# A nanobody against the RING domain of BMI-1-A

A valine set between a proline and a cysteine is the landmark of this site on Polycomb complex protein BMI-1-A. Its loop lies beside a second cysteine-containing, largely hydrophobic loop, with short helices nearby. The binder is a nanobody, numbered sequentially along its chain. Every structure here is a model, and every gain, loss or tie is a computed estimate, not a measurement.

Target sequence: MSLLKMPLQQLNPHIMCVLCAGYLVDATTIIECLHSFCRSCIVKYLQSSHHCPVCDAEVHKTKPLLHIRPDRPLQDIVNKLVPGLVYDETQSPPGIRRKDRKRRHCSHR

Starting nanobody: QVQLQESGGGLVQAGGSLRLSCAASGHISSIWKIGWFRQAPGKEREFVGAIIWNVGTTSYADSVKDRFTISRDNAKNTVYLEMNNLKPEDTAVYYCAANENPTRRFRRPELIDYWGQGTQVTVSS

Predicted complex (target, then binder):
């Protein structure tokens, strides 16, 4: 099989979370419109809005968290394309101060 | 705090193409989503499409999907609307629009934080 070469910049809109501007971590997809986000980002966002951040589709009138689902195939693709993502999260030293407040919106950093 | 300036409007034949520009200035680090609305005579402003400023993810109204494309040039702080296969019903004043808060619905004109002055697009048959 020939290597499929594609610039990562062309893939970024498809594998990044718009809410944190980082690569997807625990990719989670809105059932109604199929747009995807980091789980922590979309859960936090849906506390203040019931509409998709990308397309404004209504997620659900009253219980939006029941209308999002983990997207393991997408997360597997992201992990293969961005191999350091999982390493950074699993290798953080214990007792890291909250200096990662700047990354509060981005679950992978 | 944010100023939006459209350009590139004009007269074009049906089936033709046109590219609009929206240059953003001022406190542009606060922009979350930026995009386009249009207003035909006697009608209300309607959503055309938008791009999320820092990530580049786009969304479009159903009526222009597949014909219109939004892109950005980060170095120039400019968003483009490429309009292809234009139809007479695309005739309108096109407005650039921007929001700072991701929880405000961009498709609702009354919830938009910043508007440009508008640029006329006329599609002749």

Each variant is built on and compared with the reference, the best design up to that point. Mutations always refer to the nanobody.

## 1. K33N, T57Q and P102D

In CDR1, Lys33 hydrogen-bonds to the backbone of target Pro53 and Val54. Thr57 in CDR2 rests on that valine, and the backbone of Pro102 in CDR3 bonds to target Tyr45. The variant is predicted to bind much less strongly. It has no reliable pose, so the cause is uncertain, though asparagine may be too short to make the lysine's bonds. The starting design remains the reference.

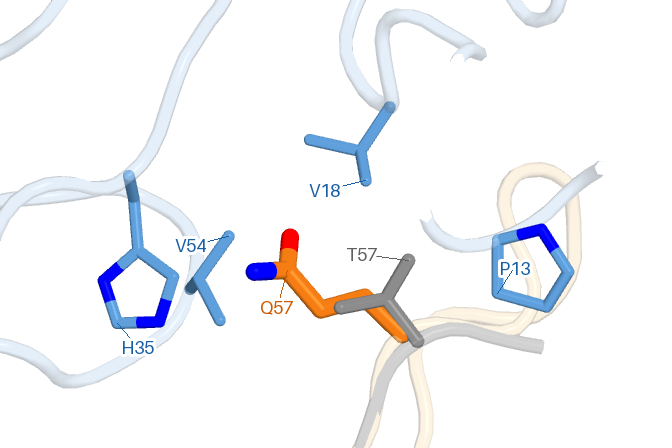
T57Q overlaid on the earlier pose near target Pro13, Val18 and Val54, with the old side chain gray, the new one orange and the target blue. Here and below, any dashes link polar atoms that lie close in one sampled model; the text follows the consensus of the predictions, so the two can differ.

## 2. T103S and F106L

Both mutations are in CDR3, where Thr103 lies against target Tyr45 and Ser49, and Phe106 grazes target Asp56. Introducing them is predicted to lower binding sharply. The model no longer places the nanobody with confidence. Losing the threonine methyl could loosen the packing, but the phenylalanine might equally be supporting the loop.

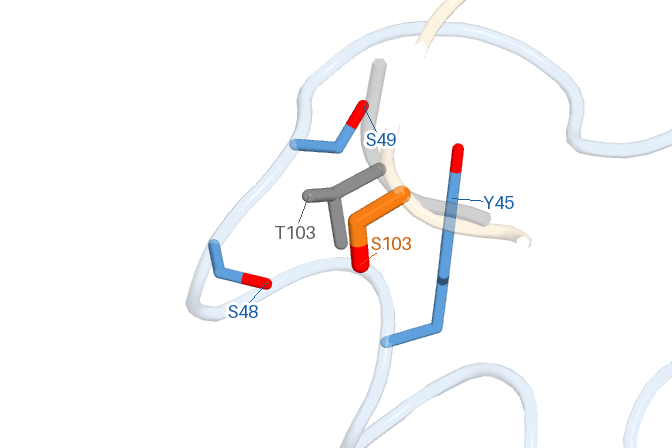
T103S beside target Tyr45, Ser48 and Ser49.

## 3. W32Q, T57Y and T103Y

Trp32 in CDR1 brushes target Val18 and Pro53, while the two threonines rest on target Val54 and on Tyr45 and Ser49, respectively. Predicted affinity following these mutations turns out far lower. No convincing complex emerges. Tyrosines may be too bulky for places that threonines fill, although the loss of tryptophan could also contribute.

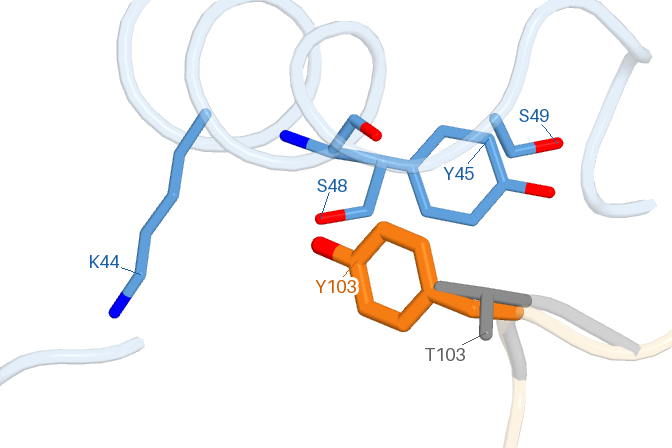
T103Y overlaid on the earlier pose near target Lys44, Tyr45, Ser48 and Ser49.

## 4. I52L and P102R

Ile52 in CDR2 spans target Val18 and Val54, and Pro102 offers its backbone to target Tyr45. This variant is expected to bind less strongly. Leu52 touches only Val18. Arg102 keeps the Tyr45 bond and adds one to the backbone of target Leu19, while binder Lys33 and Arg105 gain polar contacts with target Asp56. These gains apparently do not offset the costs, which may include a more flexible CDR3 without its proline.

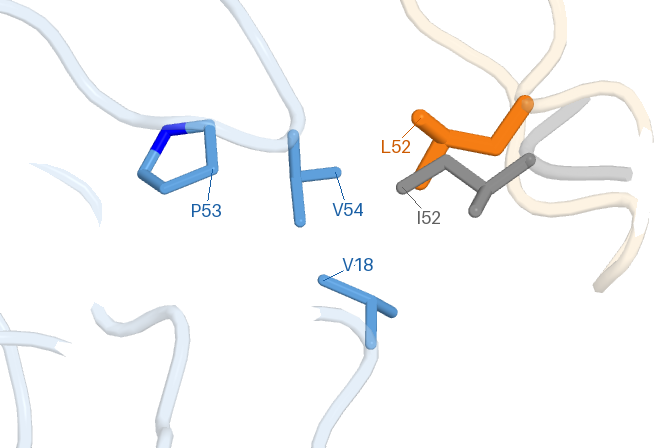
I52L beside target Val18, Pro53 and Val54.

## 5. K33R, I52K and F106S

These mutations replace the lysine bonded to the target's Pro53–Val54 backbone, the isoleucine between target Val18 and Val54, and the phenylalanine skimming Asp56. Introducing them is expected to lower binding. The pose becomes uncertain. A charge between valines is a plausible liability, and arginine need not reproduce lysine's bonding geometry.

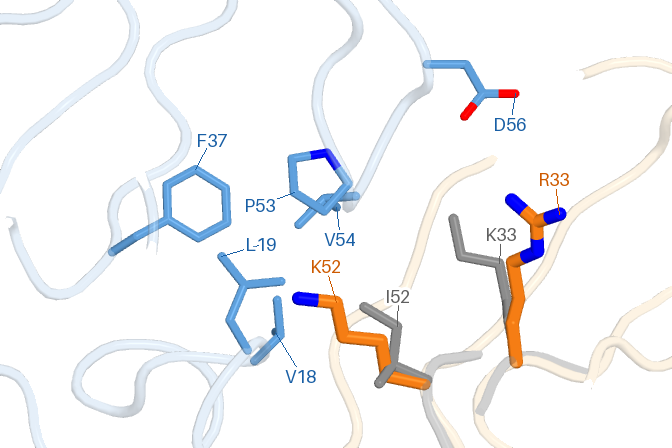
I52K and K33R overlaid on the earlier pose near target Val18, Pro53, Val54 and Asp56.

## 6. K33P and R105L

Lys33 donates hydrogen bonds to the target backbone, and Arg105 in CDR3 lies along target His51 and Asp56. Computed affinity following the pair turns out much lower. There is no dependable pose to inspect, but proline cannot donate those bonds, and leucine removes a positive charge beside the aspartate.

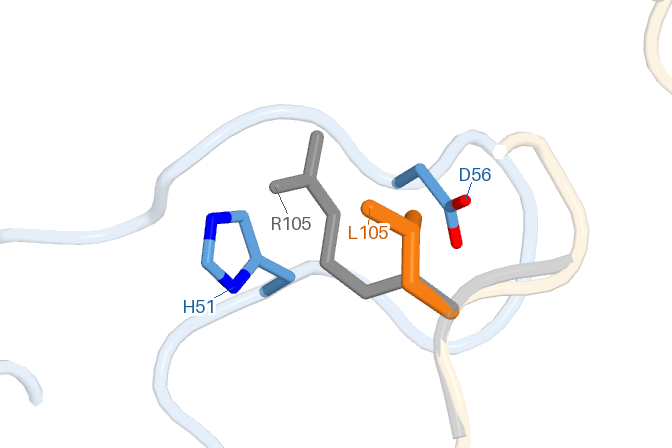
R105L overlaid on the earlier pose beside target His51 and Asp56.

## 7. N54R and N101D

Neither binder Asn54 in CDR2 nor Asn101 in CDR3 makes a lasting contact with the target. The variant is predicted to bind more strongly, and it becomes the reference. Arg54 now leans on target Ala21, Asp101 stays clear of the target, and binder Ser59 loses its packing on Cys55. In this model Arg105 also forms a salt bridge with target Asp56. The arginine's longer reach may extend the interface, or the aspartate may steady the basic CDR3; this variant cannot separate the two.

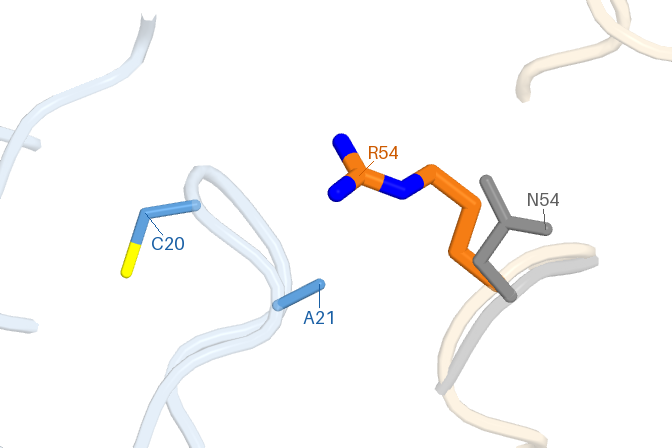
N54R beside target Cys20 and Ala21.

## 8. R105Y and R107W

Arg105 lies on target His51 and pairs with Asp56. Arg107, also in CDR3, touches Asp56 and bonds to the backbone of target Cys55. Introducing the aromatics is predicted to lower binding severely. The nanobody finds no settled position, plausibly because neither ring can replace a positive charge around the aspartate.

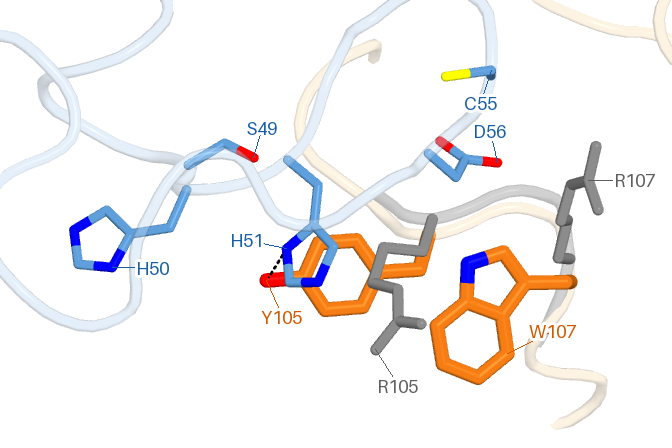
R105Y and R107W near target His51, Cys55 and Asp56.

## 9. I52F, V55A and R107Q

Binder Ile52 touches target Val18 and Val54, Val55 in CDR2 covers Met16, Val18 and Ala21, and Arg107 engages Cys55 and Asp56. Predicted affinity following these mutations turns out about the same, so the reference stands. Phe52 retains both valines, Ala55 reaches only Val18, and Gln107 stays on Asp56 without the Cys55 bond. Binder Trp32 shifts from target Val18, Leu19 and Pro53 to Cys20 and Ala21, and Thr57 bonds to the backbone of target Pro13. Gains and losses seem to cancel.

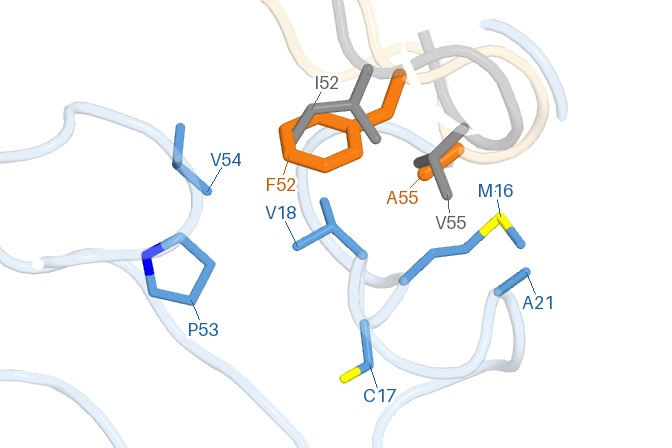
V55A and I52F among target Met16, Val18, Ala21 and Val54.

## 10. K33E and I52L

Lys33 bonds to the backbone of target Pro53 and Val54, next to where Ile52 meets Val18 and Val54. The variant is expected to bind far less strongly. It lacks a credible pose, whereas Leu52 still allowed one in variant 4. That casts suspicion on glutamate, which cannot donate bonds to backbone carbonyls and brings negative charge near target Asp56.

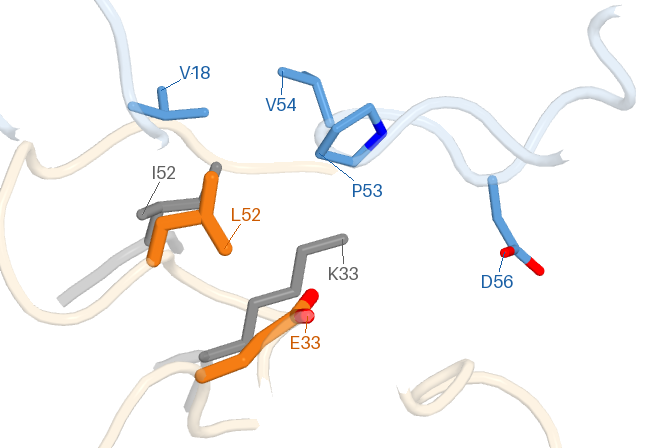
I52L and K33E near target Val18, Pro53, Val54 and Asp56.

## 11. K33W, P102V and R107Y

All the original residues make hydrogen bonds: Lys33 and Arg107 to the target's Pro53–Cys55 backbone, and Pro102 to Tyr45. Introducing these mutations is expected to lower binding greatly. No clear binding mode remains. Rigid rings are probably poor substitutes for flexible, charged donors, though valine may also alter CDR3.

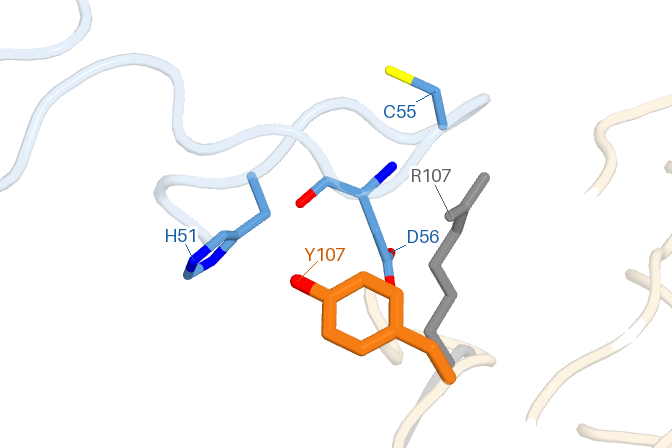
R107Y overlaid on the earlier pose near target His51, Cys55 and Asp56.

## 12. K33Y, R54L and F106N

This variant replaces the backbone-binding Lys33, the Arg54 resting on target Ala21, and Phe106 at the fringe of Asp56. Modelled affinity turns out far lower. The placement is again unreliable. Losing the lysine fits the earlier pattern, which leaves the effects of the other mutations unresolved.

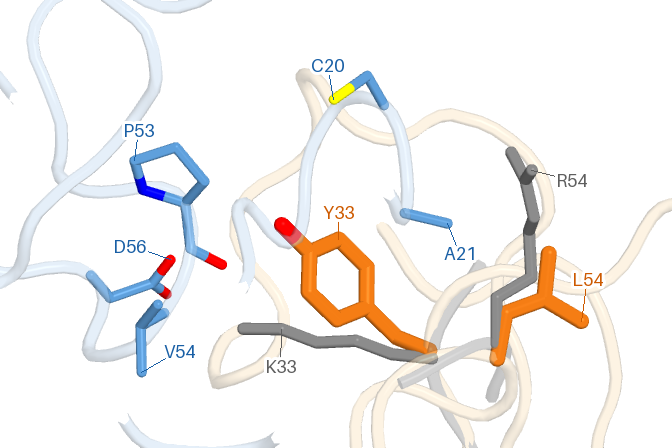
R54L and K33Y overlaid on the earlier pose near target Ala21, Pro53 and Val54.

## 13. W32F, P109A and L111D

In the reference, Trp32 touches target Val18, Leu19 and Pro53, while Pro109 and Leu111 in CDR3 have no persistent target contact. The variant is predicted to bind more strongly, and all three mutations carry forward. Phe32 touches only Val18, and Ala109 and Asp111 remain off the interface. Binder Thr57 gains a bond to the backbone of target Pro13, while Ile52 leaves Val54 and Thr103 leaves Ser48. The contacts do not readily explain the gain; the smaller ring or a reshaped CDR3 might seat the nanobody better.

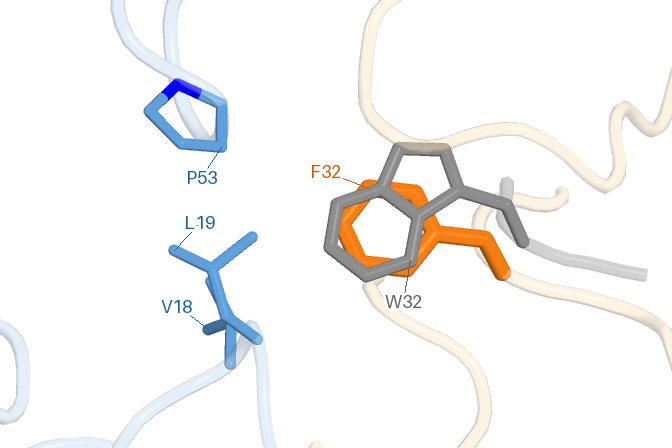
W32F beside target Val18, Leu19 and Pro53.

## 14. T57I and S59M

These CDR2 residues both carry hydroxyls. Thr57 bonds to the backbone of target Pro13 and touches Val54; Ser59 bonds to the backbone of Val54 and touches Cys55. Introducing the pair is predicted to lower binding. Ile57 packs against Pro13 and Met59 against Val54, but both hydrogen bonds disappear. Binder Ile52 regains Val54, and the Asp56 salt bridge passes from Arg105 to Lys33. Hydrophobic contact appears a poor exchange for the hydroxyl bonds.

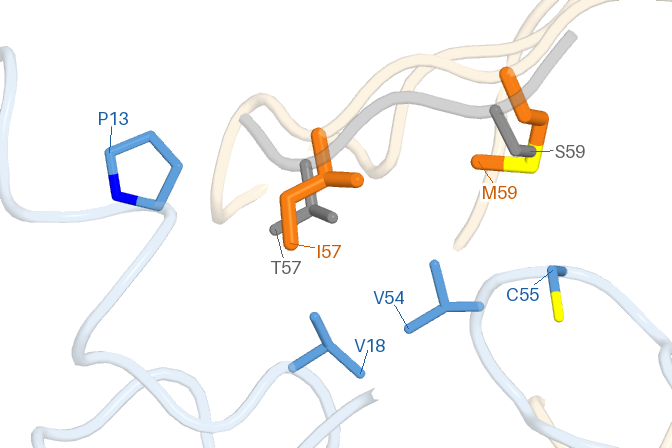
T57I and S59M near target Pro13, Val18, Val54 and Cys55.

## 15. F32I and R54F

Binder Phe32 sits on target Val18, and Arg54 on target Ala21. Expected affinity following these mutations turns out much lower. The model gives no trustworthy pose, although both replacements are hydrophobic and face a nonpolar patch. Shape may matter more here than hydrophobicity, but either mutation could be responsible.

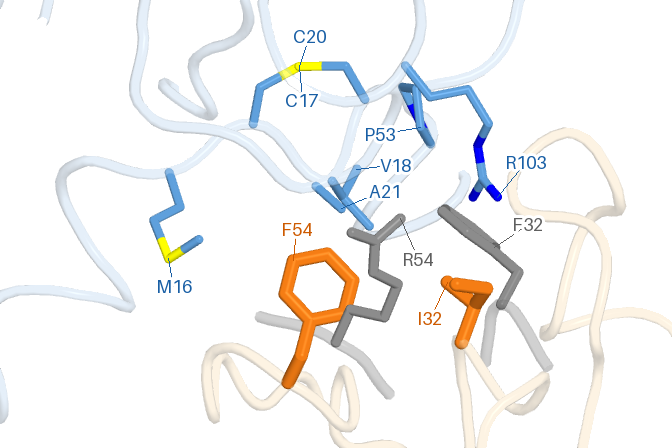
R54F and F32I near target Met16, Val18, Ala21 and Pro53.

## 16. K33M, T103M and R107W

Lys33 and Arg107 bond to the target's Pro53–Cys55 backbone, and Thr103 nestles against Tyr45 and Ser49. The variant is predicted to bind far less strongly. Its position on the target is undefined. Methionine approximates lysine's shape without its ammonium group, which is consistent with a need for that group, though the accompanying mutations prevent a clean test.

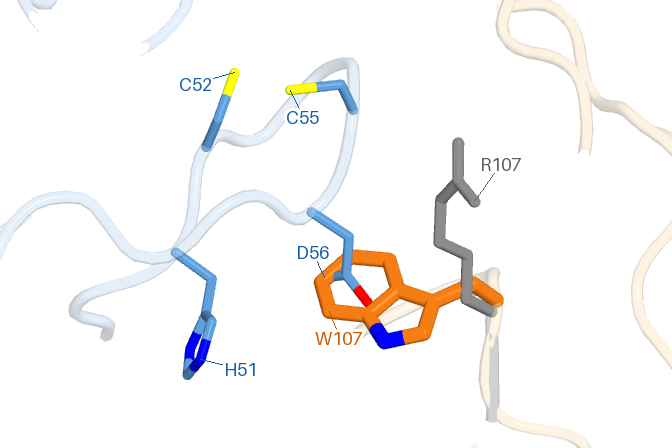
R107W overlaid on the earlier pose near target His51, Cys55 and Asp56.

## 17. F32Y, K33Y and R107G

Phe32 contacts target Val18, while Lys33 and Arg107 hold the loop from Pro53 to Asp56. Introducing these mutations is predicted to lower binding steeply. No confident complex results, most likely because both charged donors to that loop are gone. The added hydroxyl at position 32 cannot be judged separately.

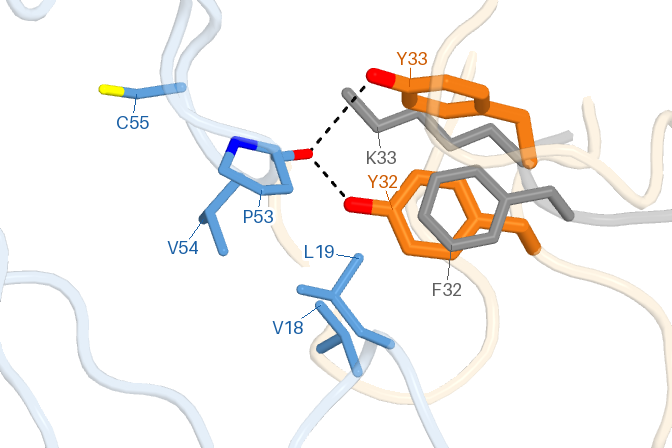
K33Y and F32Y near target Val18, Pro53, Val54 and Cys55.

## The best design

Variant 13 is the best overall, carrying W32F, N54R, N101D, P109A and L111D. It has a confidently modelled interface and is predicted to bind far better than the starting nanobody.

Final sequence: QVQLQESGGGLVQAGGSLRLSCAASGHISSIFKIGWFRQAPGKEREFVGAIIWRVGTTSYADSVKDRFTISRDNAKNTVYLEMNNLKPEDTAVYYCAANEDPTRRFRRAEDIDYWGQGTQVTVSS

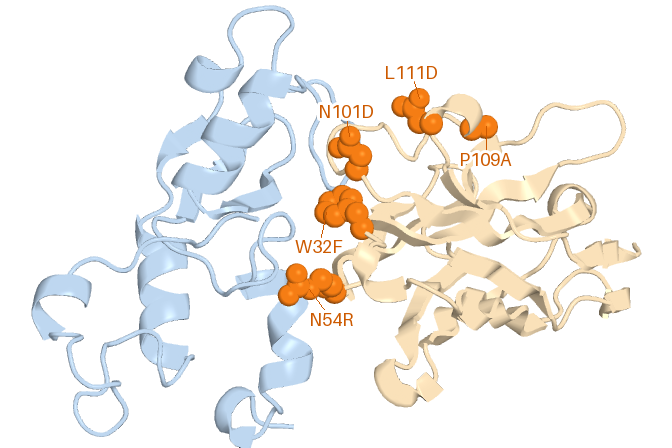
The final complex, with the target pale blue, the nanobody pale orange and the side chains that differ from the start as orange spheres.

## What this target wants

The predictions favor hydrogen-bond donors along the target's Pro53–Cys55 backbone and positive charge beside Asp56. Binder Lys33 is the strongest case: every variant replacing it loses its pose, although each carries other mutations too. Arg105 supplies the salt bridge, and Arg107 bonds to Cys55, though glutamine is tolerated there in one combination. Small hydroxyl side chains are favored at binder positions 57 and 59, facing the backbone of target Pro13 and Val54.

The target's Met16–Ala21 patch suits nonpolar packing from binder Phe32, Ile52 and Val55, with Arg54 at its edge; phenylalanine at 52 and alanine at 55 are also accommodated alongside Gln107. Against target Tyr45, the models favor keeping binder Pro102 and Thr103.

The changes to avoid, on these predictions, are replacing Lys33, stripping positive charge from around Asp56, and trading backbone hydrogen bonds for hydrophobic bulk. Both predicted gains leave those bonding residues in place and come from mutations at the rim of the interface or outside it.